Designing an antibody Fv against a head decoration protein

The target was a head decoration protein from Negativicutes, possibly a single domain of it. The site combined the two ends of its chain with nearby loops and a short helix.

Target sequence: MIRQTINGVQYDILLGGPETPVLTQNVMIASGENLKRGALMKKDTDKYSQVGTGDEAVAVLADDVDATSKDTMATVYIQGRFHREGLSVKSGDTVAAHEDELRKLGMYVTSIKK

Starting design: VH: QVQLVQSGAEVKKPGASVKVSCKASGYDFLLHYMHWVRQAPGQGLEWMGETFPYTDYKTYNEKFKGKATMTRDTSTSTAYMELSSLRSEDTAVYYCTIDGNEYELTDYWGQGTLVTVSS VL: DIVMTQTPLSLSVTPGQPASISCRSSQSLLDSDGDTYLEWYLQKPGQSPKLLIYKASNRASGVPDRFSGSGSGTGFTLKISRVEAEDVGVYYCFQGLQTPYTFGGGTKLEIK

Backbone model:
Amino acid sequence: MIRQTINGVQYDILLGGPETPVLTQNVMIASGENLKRGALMKKDTDKYSQVGTGDEAVAVLADDVDATSKDTMATVYIQGRFHREGLSVKSGDTVAAHEDELRKLGMYVTSIKK
Amino acid sequence: QVQLVQSGAEVKKPGASVKVSCKASGYDFLLHYMHWVRQAPGQGLEWMGETFPYTDYKTYNEKFKGKATMTRDTSTSTAYMELSSLRSEDTAVYYCTIDGNEYELTDYWGQGTLVTVSS
Amino acid sequence: DIVMTQTPLSLSVTPGQPASISCRSSQSLLDSDGDTYLEWYLQKPGQSPKLLIYKASNRASGVPDRFSGSGSGTGFTLKISRVEAEDVGVYYCFQGLQTPYTFGGGTKLEIK
């Protein structure tokens, strides 16, 4: 199957376009996490970690972060348009399960496929 | 040059499982959707599902949920399709396929893997 | 699901003569981005399928210009201006607009 060729311009895997401006926030990532840009994030009290099944997604991780050994500051997006192909959740969960809650917060999920 | 090389033909009994591999080379494995397509003997083509290897984002054709499981190993640039609880109607050639790169404007297919389910 | 209906089921063509294959979709294949996500594939005997036409009318790389695609909305046509022996096989239309993606039932082209 072929969907679309890219006209020599690289697309951002995560960011889905300027129609909704991105807004960022610096947050504390809970120790034990080792995450890549695009992880859907939940908030427990004042620390962030990746969502799993049944969790409420409140942000999108903007940059890779290694918090394996300790709580680590990182930047998250709290508003914008994001490609679903660039988002990630814990094993057993789906991005689709979080799209409505993200939309209510101003985070809109689109697709790299046009 | 882009290549998709699939594992060899399999003969299975009903109730068994099979895992078909598709090893990719010649392009950035993480940045292209991979699709799985099947073709029963003498029949047409049927889209089974897709994955985006970067995040392992997946969409299954509902017809194959519970039958098929798509996975990938990013360290070996290899995609997998596992079929469970095999029945005779699962006998088919299974293909992996991807989009082409930005300057070739074409597709690429694996050579196909025949899975035969017989008593 | 979008149903893709091909006609004819088969055709037999004298070398050098034109051929025409029709495909209809149960829904418009025009996307909001202005593109129509209709593809044509050829599967030659014993081979994997290969893309001929994408977005209704664009020839894939390496496809001879005797192949042309046309149509919009729900009705599409693949034309071969002069059939050659190497064109033998089964032709499939395909929609890539919405999942599950779907193929037409196929049209077998033979040389008579």

Antibody residues are marked HC (heavy chain) or LC (light chain) and numbered sequentially along each chain; unmarked residues belong to the target. Every structure and binding outcome here was predicted by computer, and none was measured.

Initially, the light chain and HC His35 held the target's N-terminal Met1, Ile2 and Arg3. HC CDR1 and CDR2 covered Ile13 and the helix around Glu85, while HC Glu50 formed a salt bridge with Lys113.

1. Carrying HC Phe52Tyr/HC Gly100Lys/LC Asp33Thr, the binder was predicted to attach far less firmly than the starting design. HC Phe52 had rested against Glu85 and Ile112, HC Gly100 had grazed Ile2, and LC Asp33 had met Lys114. The variant could not be placed reliably, so the cause remained unclear.

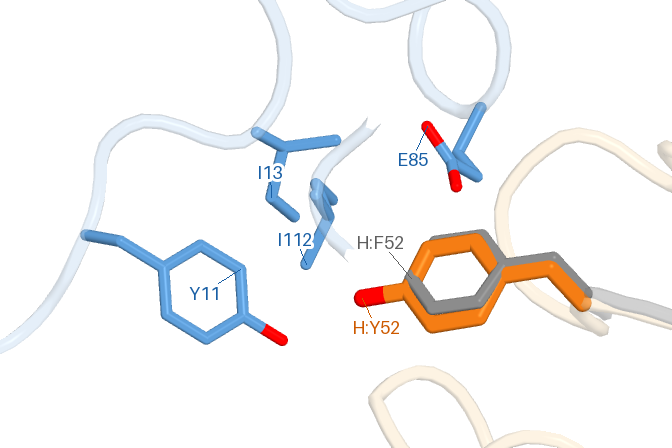
HC Phe52Tyr, overlaid on the earlier pose near Tyr11, Ile13, Glu85 and Ile112, with the old side chain gray, the new one orange and target residues blue. Here and below, any dashes link polar atoms that lie close in one sampled model; some don't hold up in repeat predictions, and the text doesn't count them.

2. HC Asn101Asp was expected to leave the complex about as strong as before. Neither the amide nor the acid made steady target contact at this CDR3 position. LC Glu39 gained a hydrogen bond to the Met1 backbone, but the starting design remained the running best.

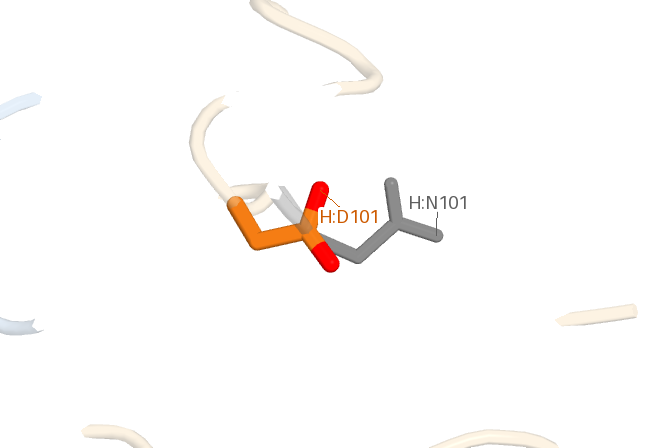
HC Asn101Asp, with no target residue close enough to draw.

3. For HC His32Arg/HC Asn101Asp/LC Gly96Phe, the prediction was favorable, making this the running best. LC Gly96 had offered a backbone hydrogen bond to Arg3; phenylalanine instead packed against Met1 and Lys114 and bonded to Lys114 through its backbone, plausibly bridging the target's two ends. HC Asp101 hydrogen-bonded to Thr5, position 32 still made no steady contact, and the Lys113 salt bridge disappeared. This variant alone could not apportion credit.

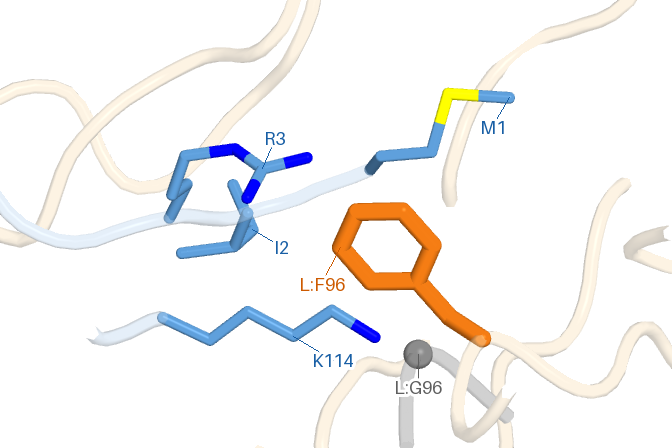
LC Gly96Phe beside Met1, Ile2, Arg3 and Lys114.

4. The HC Glu102Gln/HC Leu105Tyr/LC Tyr37Lys mutant looked like a step backward in predicted binding. HC Gln102 still lay against Gln4 but lacked glutamate's hydrogen bonds to Thr5, and HC position 105 only brushed Ile2 either way. LC Lys37 lost tyrosine's packing on Lys114, perhaps because like charges repel.

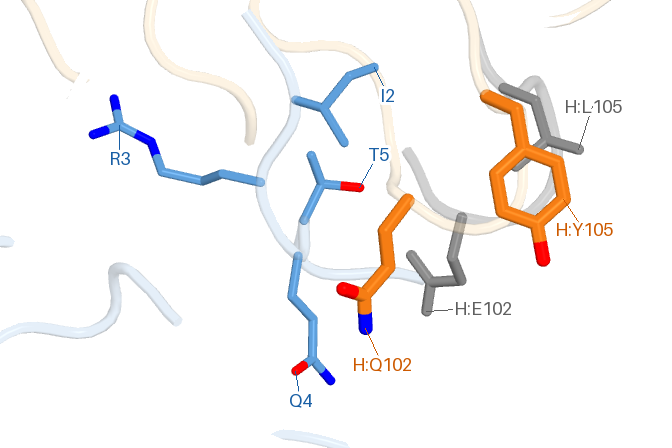
HC Glu102Gln/HC Leu105Tyr near Ile2, Arg3, Gln4 and Thr5.

5. With HC Gly100Trp/HC Glu102Asn/LC Gln98Trp, computed binding was far weaker than for the running best. HC Gly100 had formed backbone hydrogen bonds with Met1 and Arg3; tryptophan packed on Ile2 without them, possibly too bulky to let the backbones pair. The shorter HC Asn102 scarcely reached Gln4 and lost Thr5, while LC position 98 lost its faint contact with Lys114.

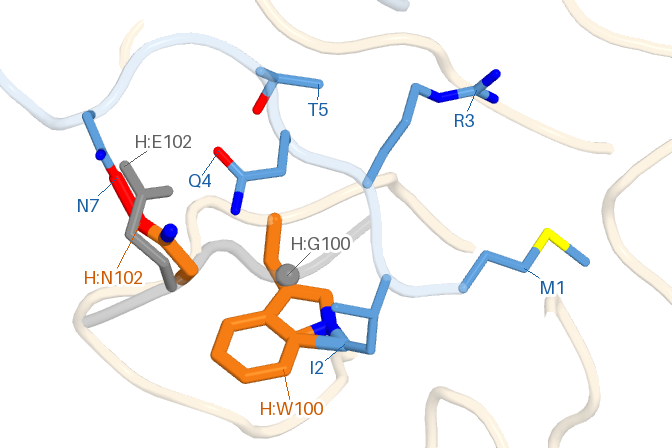
HC Gly100Trp/HC Glu102Asn along the target's Met1 to Thr5 and Asn7.

6. Carrying HC Thr55Ser/HC Gly100Val, the binder was predicted to attach more firmly, and it became the running best. HC Ser55 kept the hydrogen bond to the Glu85 backbone and the contact with Gly86, while HC Val100 preserved the pairing with Met1 and Arg3. Nearby, HC Tyr54 gained a hydrogen bond to the Arg37 backbone and HC Phe52 regained Ile112. Removing threonine's methyl may have let CDR2 settle closer.

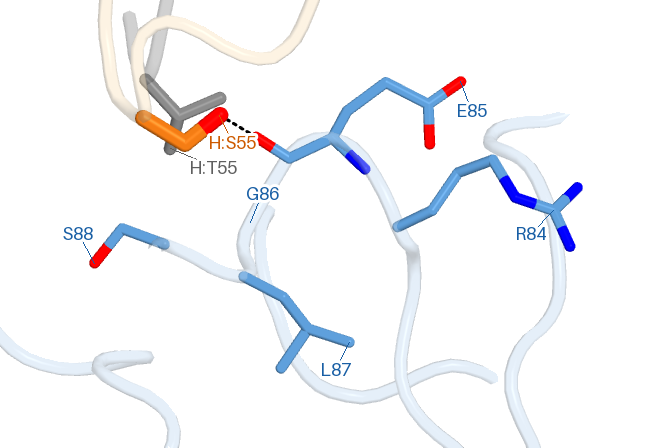
HC Thr55Ser beside Arg84, Glu85, Gly86, Leu87 and Ser88.

7. HC Ser55Lys/LC Tyr101His was expected to weaken the complex. HC Lys55 traded the Glu85 backbone bond for bonds to the Arg37 and Gly86 backbones, and HC Tyr54 lost its own bond to Arg37. LC His101, shorter than tyrosine, no longer hydrogen-bonded to Lys114. Either mutation could have been responsible.

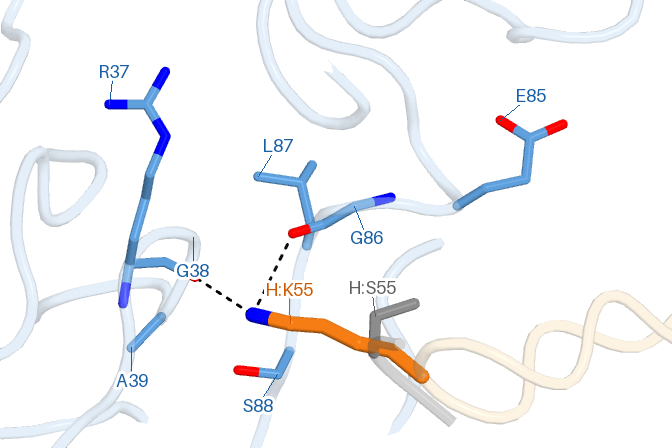
HC Ser55Lys near Arg37, Glu85, Gly86 and Ser88.

8. For HC Tyr33Trp, the prediction was unfavorable. Both rings packed against Arg3 and Glu85, but only tyrosine hydrogen-bonded to Glu85. The missing hydroxyl probably mattered, and the larger ring may also have disturbed HC Phe52, which lost Ile112.

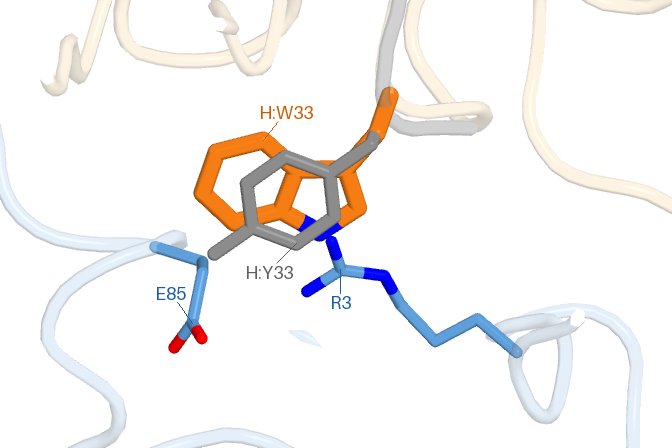
HC Tyr33Trp with Arg3 and Glu85.

9. The HC Leu31Ile/HC Phe52Leu mutant looked like a setback in modelled binding. HC Leu31 had packed on Ile13, whereas isoleucine only skimmed it, Gly8 and Tyr11. HC Leu52 kept Glu85 but exchanged Ile112 for Ile13. Both replacements were hydrophobic, suggesting that shape mattered on this patch.

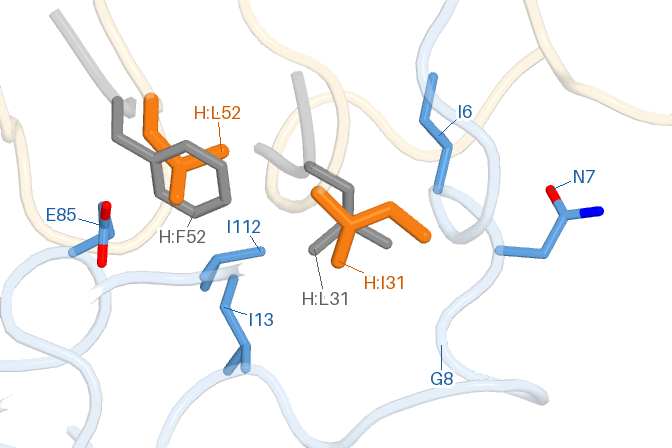
HC Leu31Ile/HC Phe52Leu near Gly8, Ile13, Glu85 and Ile112.

10. With LC Phe96Gly, computed binding was far weaker than for the running best. Glycine lost the packing on Met1 and Lys114 and the backbone bond to Lys114, and LC Tyr37 also let go of Lys114. The returning salt bridge between HC Glu50 and Lys113 did not compensate. This lone reversion showed how much the design depended on the ring.

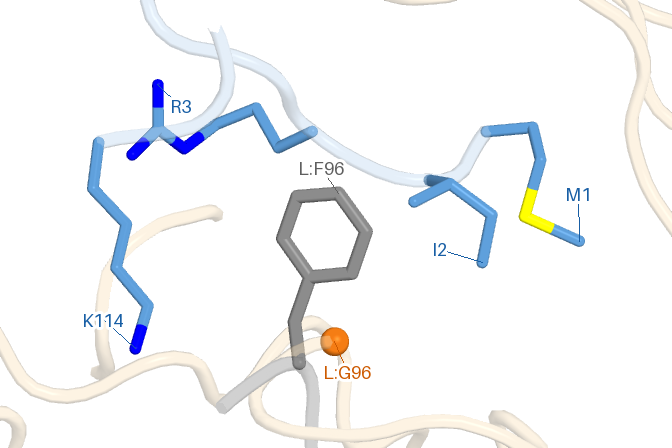
LC Phe96Gly beside Met1, Ile2, Arg3 and Lys114.

11. Carrying HC Phe52Tyr/HC Ser55Tyr, the binder was predicted to attach far less firmly. The original residues had touched Glu85, Gly86 and Ile112, but no trustworthy pose emerged for their replacements. Crowding against the helix was one possibility. HC Phe52Tyr also appeared in variant 1, making it suspect, though it was never tried alone.

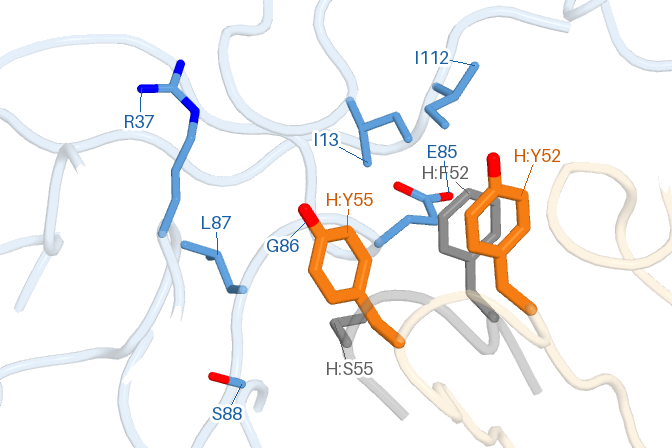
HC Phe52Tyr/HC Ser55Tyr near Ile13, Arg37, Glu85, Gly86 and Ile112.

12. LC Phe94Ile was expected to weaken the complex. Phenylalanine had packed against Met1, which isoleucine hardly reached. HC Thr97 also lost Met1, and LC Tyr101 lost its hydrogen bond to Lys114. The smaller side chain probably left the pocket around the methionine underfilled.

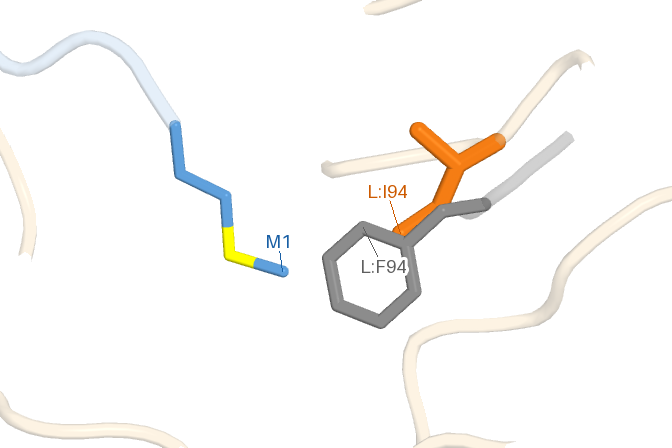
LC Phe94Ile beside Met1.

13. For HC Asp99Glu/LC Tyr101Glu, the prediction was unfavorable. HC Glu99 kept the salt bridge to Arg3 and added one to Lys113, but its packing shifted from Arg3 to Met1. LC Glu101 lost tyrosine's hydrogen bond to Lys114 and made only glancing contacts. Extra charge pairing apparently could not replace the earlier fit.

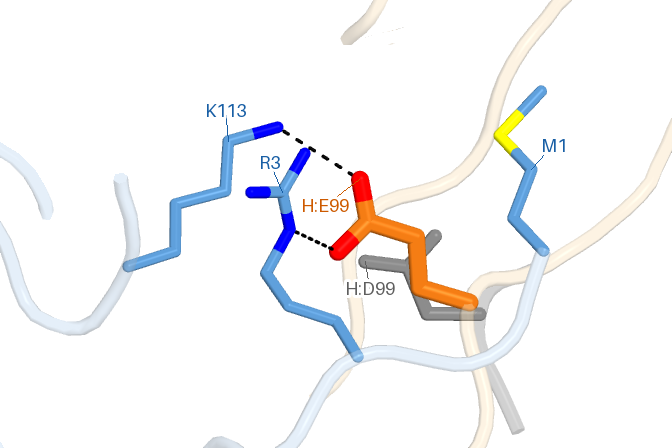
HC Asp99Glu with Met1, Arg3 and Lys113.

14. The HC Leu30Glu mutant looked like an improvement in predicted binding and became the running best. Leucine at this CDR1 position had made no steady target contact, whereas glutamate formed a salt bridge with Lys36. The gain probably came from meeting that positive charge while sacrificing no existing contact.

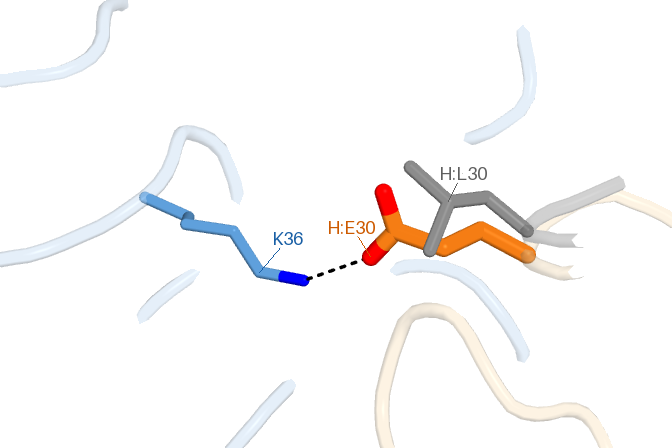
HC Leu30Glu with Lys36.

15. With HC Val100Gly, computed binding was weaker than for the running best. Backbone pairing with Met1 and Arg3 survived, but HC Glu102 and LC Lys55 lost their hydrogen bonds to Gln4. Valine, being more constrained than glycine, may have steadied the loop in a shape that supported those bonds.

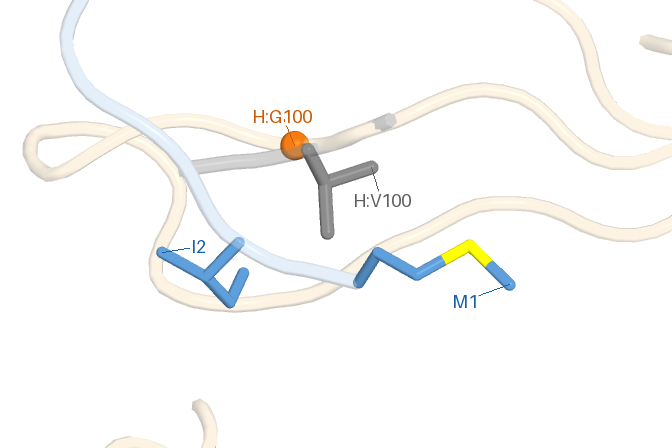
HC Val100Gly beside Met1 and Ile2.

16. Carrying HC Val100Gly/HC Tyr103Glu/HC Asp107Asn, the binder was predicted to attach less firmly. HC position 103 made no steady contact before or after, and HC Asn107 merely came within brushing distance of Met1 and Ile2. Backbone pairing persisted while the Gln4 bonds vanished again, so losing valine may have been explanation enough.

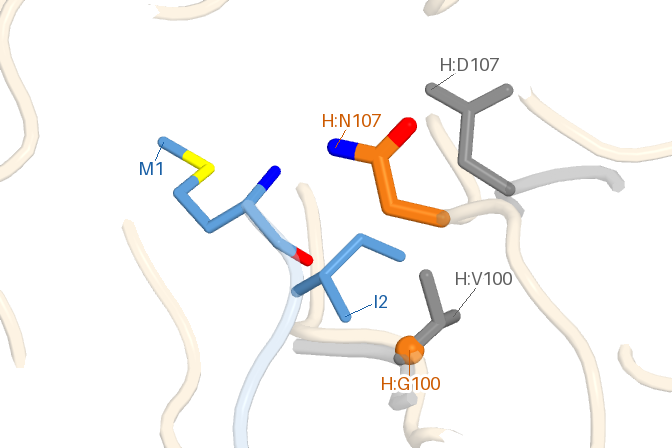
HC Val100Gly/HC Asp107Asn near Met1 and Ile2.

17. HC His35Ile/HC Ser55Leu/LC Leu97Tyr was expected to weaken the complex greatly. HC Ile35 packed on Met1 as histidine had. HC Leu55 lost serine's bond to the Glu85 backbone and pressed against Lys36 and Ser88 as well as Gly86, perhaps explaining why HC Glu30 lost its salt bridge. LC Tyr97 gave up leucine's backbone bond to Lys114.

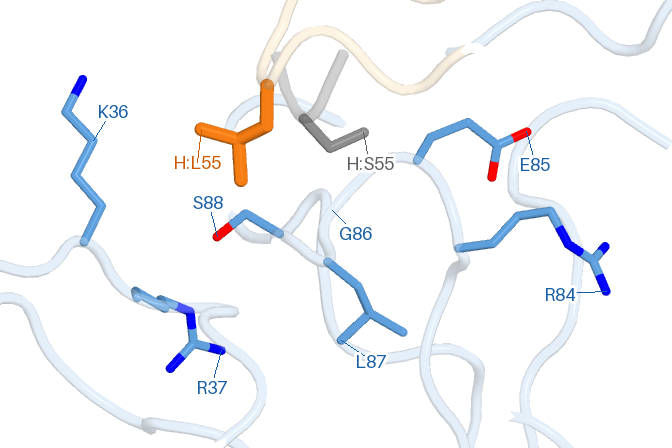
HC Ser55Leu near Lys36, Glu85, Gly86 and Ser88.

Variant 14 was the best overall, carrying HC Leu30Glu/His32Arg/Thr55Ser/Gly100Val/Asn101Asp and LC Gly96Phe. Its predicted binding was far better than the starting design's, although confidence in the modelled interface was only moderate.

Final design: VH: QVQLVQSGAEVKKPGASVKVSCKASGYDFELRYMHWVRQAPGQGLEWMGETFPYSDYKTYNEKFKGKATMTRDTSTSTAYMELSSLRSEDTAVYYCTIDVDEYELTDYWGQGTLVTVSS VL: DIVMTQTPLSLSVTPGQPASISCRSSQSLLDSDGDTYLEWYLQKPGQSPKLLIYKASNRASGVPDRFSGSGSGTGFTLKISRVEAEDVGVYYCFQFLQTPYTFGGGTKLEIK

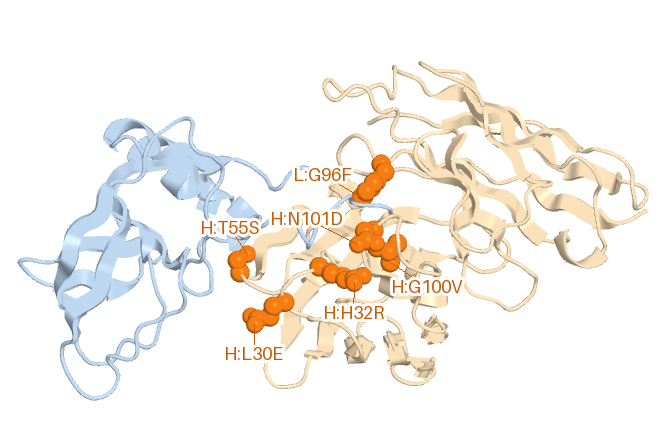
The final complex, with the target pale blue, the binder pale orange and side chains that differ from the start as orange spheres.

The predictions favored a binder that held both ends of the target together. Aromatic rings suited Met1, with LC Phe94 against it and LC Phe96 spanning to Lys114, where LC Tyr37 and LC Tyr101 also made contact. Along the N-terminal stretch, the preferred arrangement had compact HC Val100 pairing with the backbone, HC Asp99 countering Arg3 and HC Glu102 hydrogen-bonding to Gln4.

Around the helix, the predictions favored HC Tyr33 with its hydroxyl on Glu85, HC Phe52 against Ile112 and a small polar residue such as serine at HC position 55. HC Leu31 covered Ile13, and an acid at HC position 30 complemented Lys36.

The clearest things to avoid were removing either phenylalanine around Met1, tryptophan at HC position 33 and glycine at HC position 100. Large residues at HC positions 55 and 100, tyrosine at HC position 52 and replacements for LC Tyr101 also fared poorly, though only ever alongside other mutations. Salt bridges to Lys113 repeatedly appeared in variants predicted to bind more weakly, so the predictions gave no reason to pursue them at the expense of the fit around Met1 and Lys114.